Interviewer: The target is an ABC transporter substrate-binding protein from Verrucomicrobiota.

Target sequence: MNRRPFIALILAAPLLTHGAAADEAQATLRSTIDEVLGIANGASSRSALASSARSVLQRRVSFETMTRRAVGVGWKQFSSAQQAKATDLFTTLVIRTYSNKFTPGQTATIDYKAATNPASGRVDVPTTLVYKGSRYSVIYRMEQIGGWRIADVVIEGVSLVANYRSQLDASFKQGGAEAVIRSLEQSVSRPS

Starting minibinder: SARAEMISLLKQMQATSDAAELRRIYRQMLALLEAIKDDDSQDANTARFYYEIFFGGRIFDYDQ

Folding the sequences together gives this model.
Amino acid sequence: MNRRPFIALILAAPLLTHGAAADEAQATLRSTIDEVLGIANGASSRSALASSARSVLQRRVSFETMTRRAVGVGWKQFSSAQQAKATDLFTTLVIRTYSNKFTPGQTATIDYKAATNPASGRVDVPTTLVYKGSRYSVIYRMEQIGGWRIADVVIEGVSLVANYRSQLDASFKQGGAEAVIRSLEQSVSRPS
Amino acid sequence: SARAEMISLLKQMQATSDAAELRRIYRQMLALLEAIKDDDSQDANTARFYYEIFFGGRIFDYDQ
């Protein structure tokens, strides 16, 4: 039988399945999730969990990218101080919100599916989360921003960043950057 | 299904930044949650999980 078509098929197959960038991004996501779950399992309170997880998540999530995209076209009307304030408030809100959903002693299992590389410096990592006896399909969007970082979470075609953008655009229409910052401040101040 | 209804409502929300539309859709989400409050199926649990992911840290004042 002809060996030349078989050799060409072998060479094409590895290049079509996934690349080193996709593997690196998934490994970074696994390491990030394992570190956060370790903190959550050892935390004495939800407040301690949020505080301890913040340093890990600030290295592994690009909260500046998420905040900028959540604000959208209005971002350029923010001063540098307003951009930093909005990013800090958004970071506080996100970390507190999701740390408050974790029940100490509850286990979470994440099954990682094959990552895809839709663009240079962008990797999507599909996962299945098993938590409290239920299964959830969650896609982490990773971007290379001084290393691989989480830049969005997508569930069934719904983006976390896009969801916040709808809300922040509504605030921006009411009173620009100052209205956005007030909305974030009020949200952070709300009991959870 | 409750899952599909919740995802449809979330997609409608991310397609608008109009305050009245956001409030209308949010009231529909609350009605769905009430309708499934005693439903322990995976479909209902998934709908509640998606609501918590996207609304646990809500910024907009939906009660206006």
């Amino acid at each position: 039988m002809n060996r030349r078509p078989f050799i060409a098929l072998i060479l094409a197959a590895p290049l079509l399945t996934h690349g080193a960038a996709a593997d690196e991004a998934q490994a970074t996501l696994r390491s990030t999730i394992d570190e956060v779950l370790g903190i959550a399992n050892g935390a004495s309170s939800r407040s301690a969990l949020a505080s301890s997880a913040r340093s890990v998540l600030q290295r592994r999530v690009s909260f500046e990218t998420m905040t900028r995209r959540a604000v959208g076209v209005g971002w350029k009307q923010f001063s540098s101080a307003q951009q930093a304030k909005a990013t800090d408030l958004f970071t506080t809100l996100v970390i507190r919100t999701y740390s408050n959903k974790f029940t100490p002693g509850q286990t979470a299992t994440i099954d990682y599916k094959a990552a895809t590389n839709p663009a240079s410096g962008r990797v999507d990592v599909p996962t299945t989360l098993v938590y409290k006896g239920s299964r959830y399909s969650v896609i982490y969007r990773m971007e290379q921003i001084g290393g691989w970082r989480i830049a969005d979470v997508v569930i069934e075609g719904v983006s976390l960043v896009a969801n916040y953008r709808s809300q922040l655009d509504a605030s921006f229409k009411q009173g620009g950057a100052e209205a956005v910052i007030r909305s974030l401040e009020q949200s952070v101040s709300r009991p959870s | 299904s409750a899952r599909a209804e919740m995802i449809s409502l979330l997609k409608q929300m991310q397609a608008t930044s109009d305050a009245a539309e956001l409030r209308r859709i949010y009231r529909q989400m609350l009605a769905l949650l009430e309708a499934i409050k005693d439903d322990d199926s995976q479909d209902a649990n998934t709908a509640r999980f998606y609501y918590e992911i996207f609304f646990g840290g809500r910024i907009f004042d939906y009660d206006q």

All structures and outcomes here are computed predictions, not measurements.

The first trial makes the edits K11R and R58K. What is the consequence for target engagement?

Designer: Probably no change, by the prediction. Binder Arg11 trades packing against target Val158 for a hydrogen bond to the Glu156 backbone, while binder Arg3 and Tyr50 lose their bonds to Glu156. Binder Lys58 keeps the same backbone bonds and still puts a positive charge beside target Arg190. The starting design remains the reference.

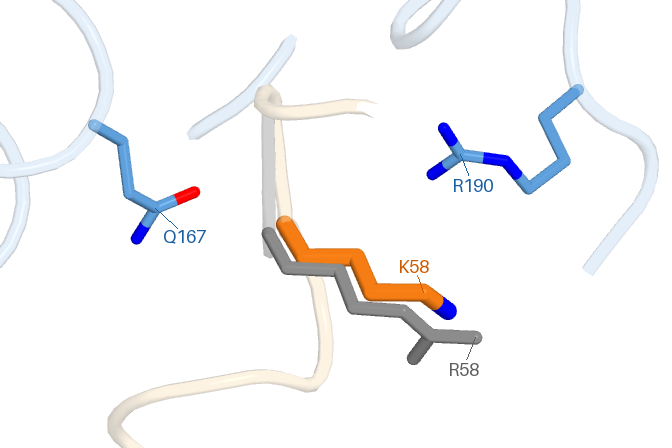
R58K near target Gln167 and Arg190, with the old side chain gray, the new one orange and target residues blue. Dashes in these pictures mark polar contacts in a single prediction; a bond that most other predictions lack is treated as absent in the text.

Interviewer: Which direction does affinity move with I59V?

Designer: Upward, as modelled. In the binder's tail loop, Ile59 lies against target Leu93, Tyr164, Leu168, Ser183 and Leu184. Valine gives up Leu93 and Ser183, adds packing against Gln167 and keeps the backbone bond to it. One carbon fewer may let the loop sit more comfortably on this hydrophobic patch. I59V is carried forward.

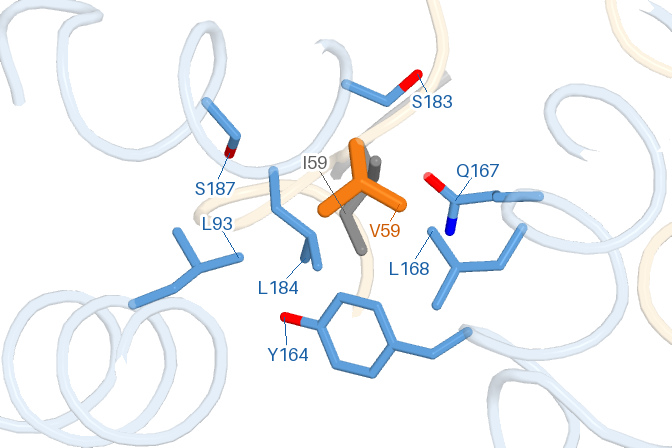
I59V among target Leu93, Tyr164, Gln167, Leu168 and Leu184.

Interviewer: Does I7N leave binding unchanged?

Designer: Yes, predicted binding is about the same, so the reference stands. Ile7, in the binder's first helix, rests on target Glu156 and Val158. Asparagine instead hydrogen-bonds to the Glu156 backbone, which may offset the lost packing.

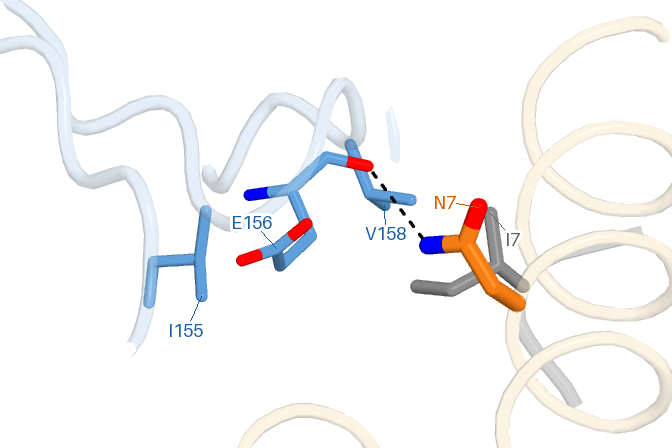
I7N beside target Ile155, Glu156 and Val158.

Interviewer: Do F49I and F60W together disrupt association?

Designer: No, association is predicted to be unaffected, and neither is kept. In the binder's third helix, Ile49 meets target Tyr136 as phenylalanine does. In the tail, Trp60 retains target Gln167 and Ala170 and also reaches Ser171, without a net benefit for the pair.

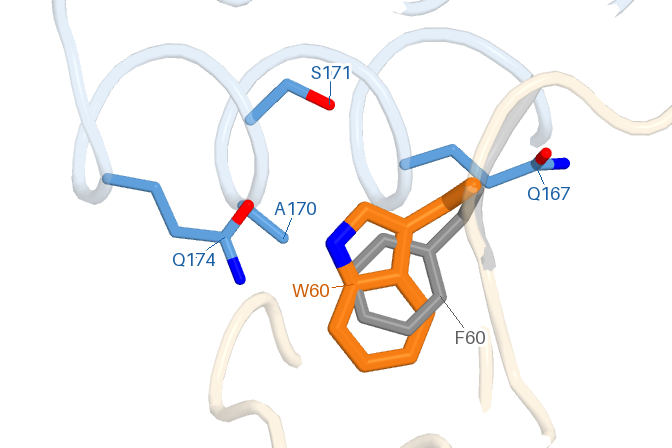
F60W near target Gln167, Ala170, Ser171 and Gln174.

Interviewer: Would the Q14D variant bind better or worse than the reference?

Designer: Neither; it is expected to bind about the same. Late in the binder's first helix, the shorter aspartate loses target Val158 but hydrogen-bonds to Asn163, keeping Ala162 and the backbone bond to Ser166. The exchange seems even, and Gln14 stays.

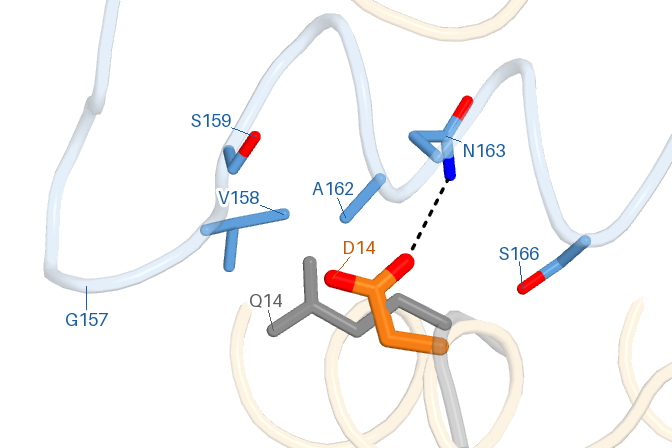
Q14D near target Val158, Ala162, Asn163 and Ser166.

Interviewer: How does F54L change binding?

Designer: It boosts predicted binding. Phe54, in the binder's third helix, touches target Ile155, Val158, Leu160 and Asn163. Leucine keeps the three hydrophobic partners and the backbone bond to Asn163, while binder Ile53 gains contact with target Lys101. A smaller aliphatic side chain may fit this patch better than a ring. F54L joins the reference.

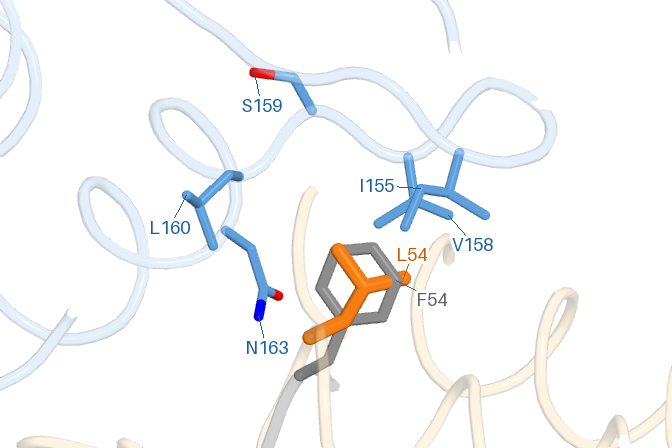
F54L against target Ile155, Val158, Leu160 and Asn163.

Interviewer: What do you predict for target engagement with N45M?

Designer: Probably no change in modelled engagement. Asn45, in the binder's third helix, only grazes target Tyr136, and methionine finds no lasting partner. The edit is dropped.

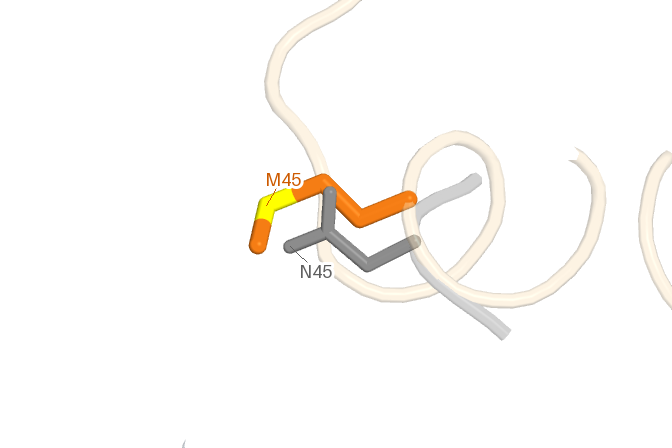
N45M, with no target residue close enough to be drawn.

Interviewer: Which way does affinity move with M13H?

Designer: Nowhere; predicted affinity stays put, as does the reference. In the binder's first helix, His13 keeps the backbone bond to target Ser166, adds a hydrogen bond to Asn163 and touches Gln167. The contacts don't explain why these additions bring no gain.

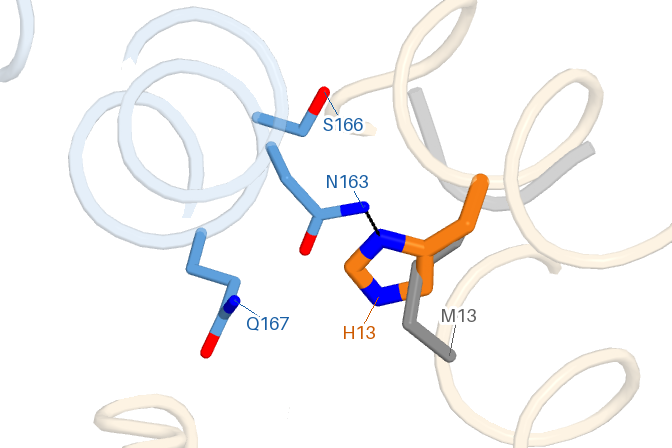
M13H beside target Asn163, Ser166 and Gln167.

Interviewer: Is binding unchanged by F49Y?

Designer: Yes, essentially, in the prediction. Either ring on the binder leans on target Tyr136, with tyrosine touching Leu129 in place of Lys101. Its hydroxyl finds no hydrogen-bond partner on the target, and Phe49 stays.

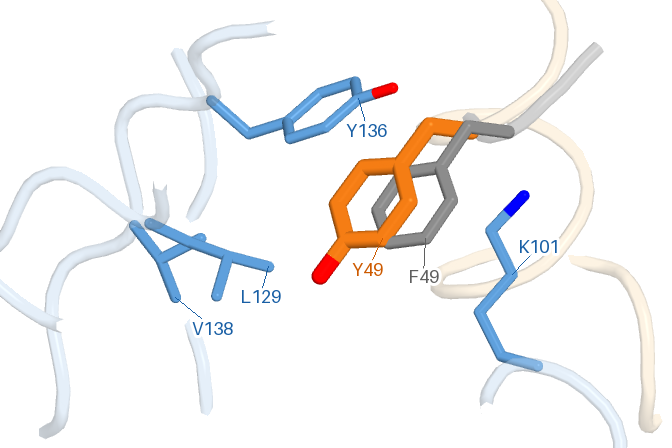
F49Y near target Lys101, Leu129 and Tyr136.

Interviewer: Does I53W with F55D disrupt association?

Designer: Yes, predicted association is severely disrupted, and both are discarded. In the binder's third helix, Ile53 contacts target Tyr98, Lys101 and Ile155. Tryptophan shifts to Val153, Ile155 and Leu160, and binder Leu54 loses target Ile155 and Val158, as though crowded out. Binder Phe55 only brushes the target, and aspartate makes no steady contact, though its charge could unsettle the helix end. Either edit could be responsible.

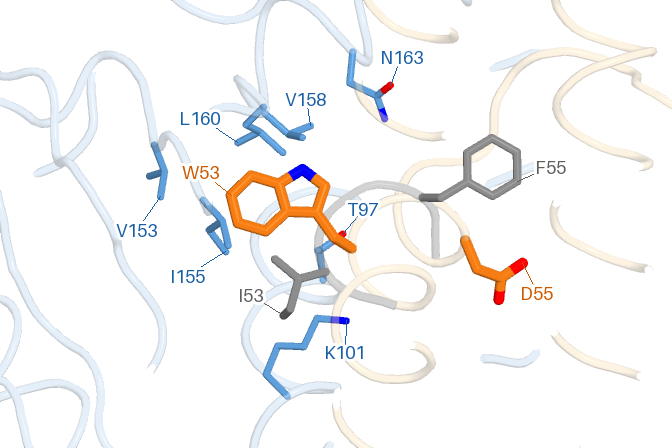
I53W and F55D near target Lys101, Val153, Ile155, Val158 and Leu160.

Interviewer: Would E52Y bind better or worse than the reference?

Designer: About the same, as computed, so it is not kept. Glu52, in the binder's third helix, lies against target Lys101. Tyrosine also covers Thr97 and Asn100, but the wider contact may only compensate for removing a negative charge near that lysine.

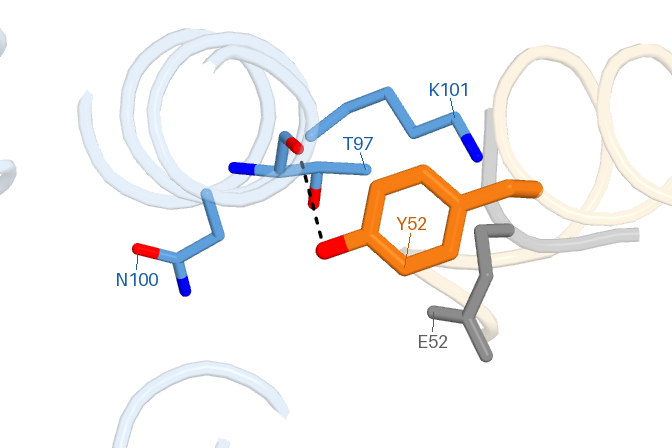
E52Y beside target Thr97, Asn100 and Lys101.

Interviewer: Briefly, how do L54F and V59P change binding?

Designer: They erode predicted binding, and the reference holds. Binder Phe54 packs against target Asn163 again, but undoes an earlier gain. Binder Pro59 keeps valine's packing partners, while its backbone bonds to target Ser171 instead of Gln167 and Ser183. Proline's rigidity and missing amide hydrogen may reshape the loop, though its effect is not isolated.

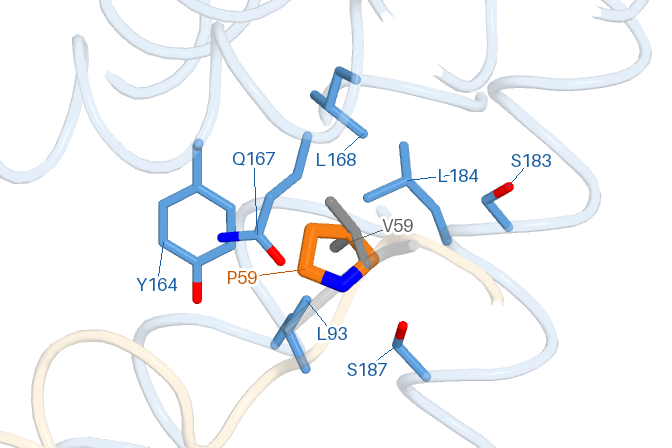
V59P among target Tyr164, Gln167, Leu168 and Ser183.

Interviewer: What is the consequence of V59I alone for engagement?

Designer: Weaker engagement is predicted, so Val59 stays. The binder's isoleucine reaches target Leu93 and Leu184, but loses the backbone bond to Ser183 and the packing against Gln167. Valine is thus preferred with either residue tried at binder position 54, which suggests that fit matters more than reach.

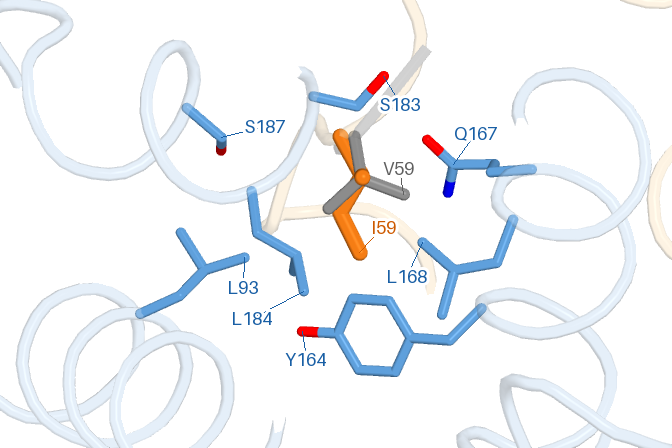
V59I among target Leu93, Gln167, Ser183 and Leu184.

Interviewer: Where does affinity go with T46E and Y50L?

Designer: Upward, in the prediction, and both enter the reference. They sit a turn apart in the binder's third helix. Glu46 keeps threonine's contact with target Tyr136 and adds a hydrogen bond to Ser134. Position 50 leaves target Ile155 and Glu156 for Tyr136. Binder Arg3 also gains Tyr136, a bond to the target's Arg135 backbone and a salt bridge with Glu156. A closer grip on the Tyr136 strand may explain the gain, but neither edit can be credited alone.

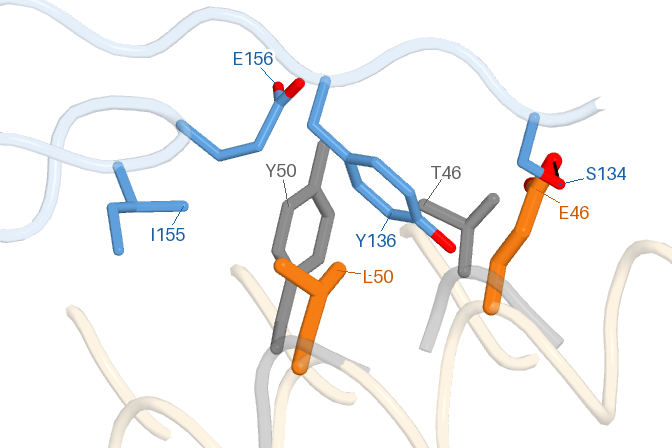
T46E and Y50L near target Ser134, Tyr136, Ile155 and Glu156.

Interviewer: Does L22F leave binding unchanged?

Designer: No, predicted binding goes down, and the edit is dropped. Leu22, in the binder's second helix, only skims the target. Phenylalanine presses on target Ser166 and Gln167, while binder Met13, Ser17 and Val59 lose hydrogen bonds to target Ser166, Asp169 and Ser183, respectively. The ring may wedge the surfaces apart.

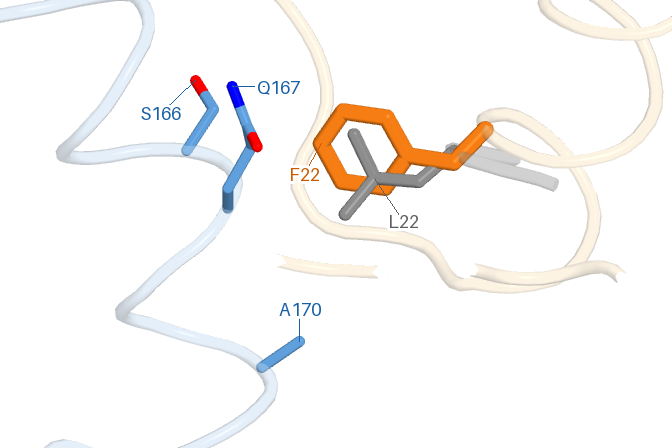
L22F near target Ser166, Gln167 and Ala170.

Interviewer: Do S17Y and E46F disrupt association?

Designer: Yes, modelled association weakens, so neither is kept. Tyr17, in the loop after the binder's first helix, spreads over target Arg165, Ser166 and Asp169 but loses serine's hydrogen bond to Asp169. Binder Phe46 touches target Tyr136 and Glu156 but forfeits the bond to Ser134, and binder Arg3 and Gln42 lose bonds to that strand too. Trading polar bonds for bulk may be costly at either site.

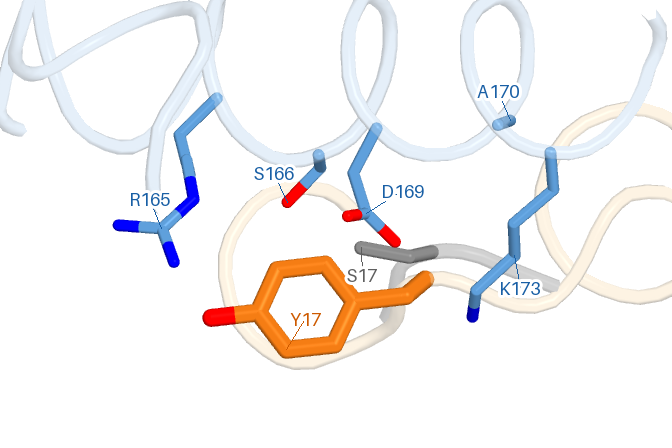
S17Y near target Arg165, Ser166 and Asp169.

Interviewer: Would a variant with E46Y and I53Y bind better or worse?

Designer: Worse than the reference, by prediction, and both are set aside. Binder Tyr46 exchanges target Ser134 for hydrogen bonds to Glu156 and the Ser137 backbone, and binder Arg3 again loses target Arg135 and Tyr136. Binder Tyr53 keeps target Tyr98 but leaves Ile155 for Lys101 and Phe102. Either ring may be too large for its site.

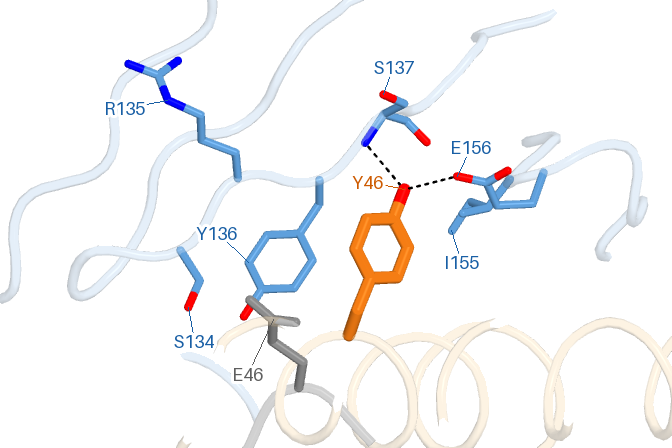
E46Y near target Ser134, Tyr136, Ser137 and Glu156.

Interviewer: Which design is best overall?

Designer: The one carrying T46E, Y50L, F54L and I59V. It is predicted to bind far better than the start, with a confidently modelled interface.

Final sequence: SARAEMISLLKQMQATSDAAELRRIYRQMLALLEAIKDDDSQDANEARFLYEILFGGRVFDYDQ

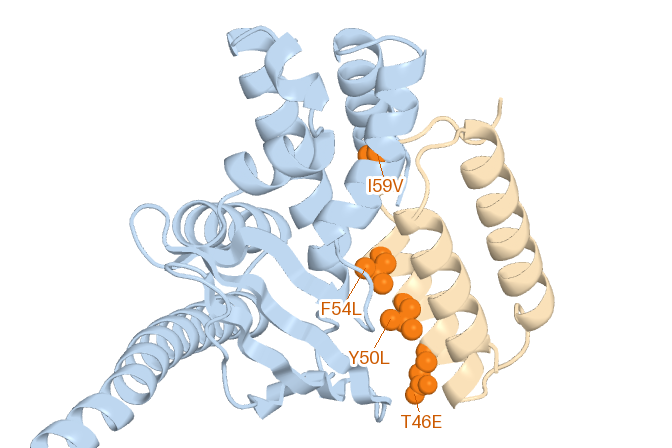
The final complex, with the target pale blue, the binder pale orange and side chains that differ from the start as orange spheres.

Interviewer: What does this target want from a binder?

Designer: The predictions favor modest aliphatic side chains on its hydrophobic patches. The clearest cases are binder Leu54 against target Ile155 and Val158, and binder Val59 against target Tyr164 and Leu168. Binder Ile53 spans target Tyr98 and Ile155. At the target's Ser134 and Tyr136, they favor binder Glu46 paired with Leu50, supported by Arg3 and a hydrophobic residue at 49. Hydrogen bonds complete the interface, from binder Ser17 to target Asp169 and from the backbone of the binder's first helix and tail.

Binder positions 7, 13, 14, 45 and 52 tolerate the edits tried. The predictions disfavor phenylalanine at 22 or 54 and isoleucine at 59. Rings at 17, 46 and 53, aspartate at 55 and proline at 59 are also suspect, although those appear only in paired edits. Above all, they favor a snug fit that preserves neighboring hydrogen bonds over extra bulk.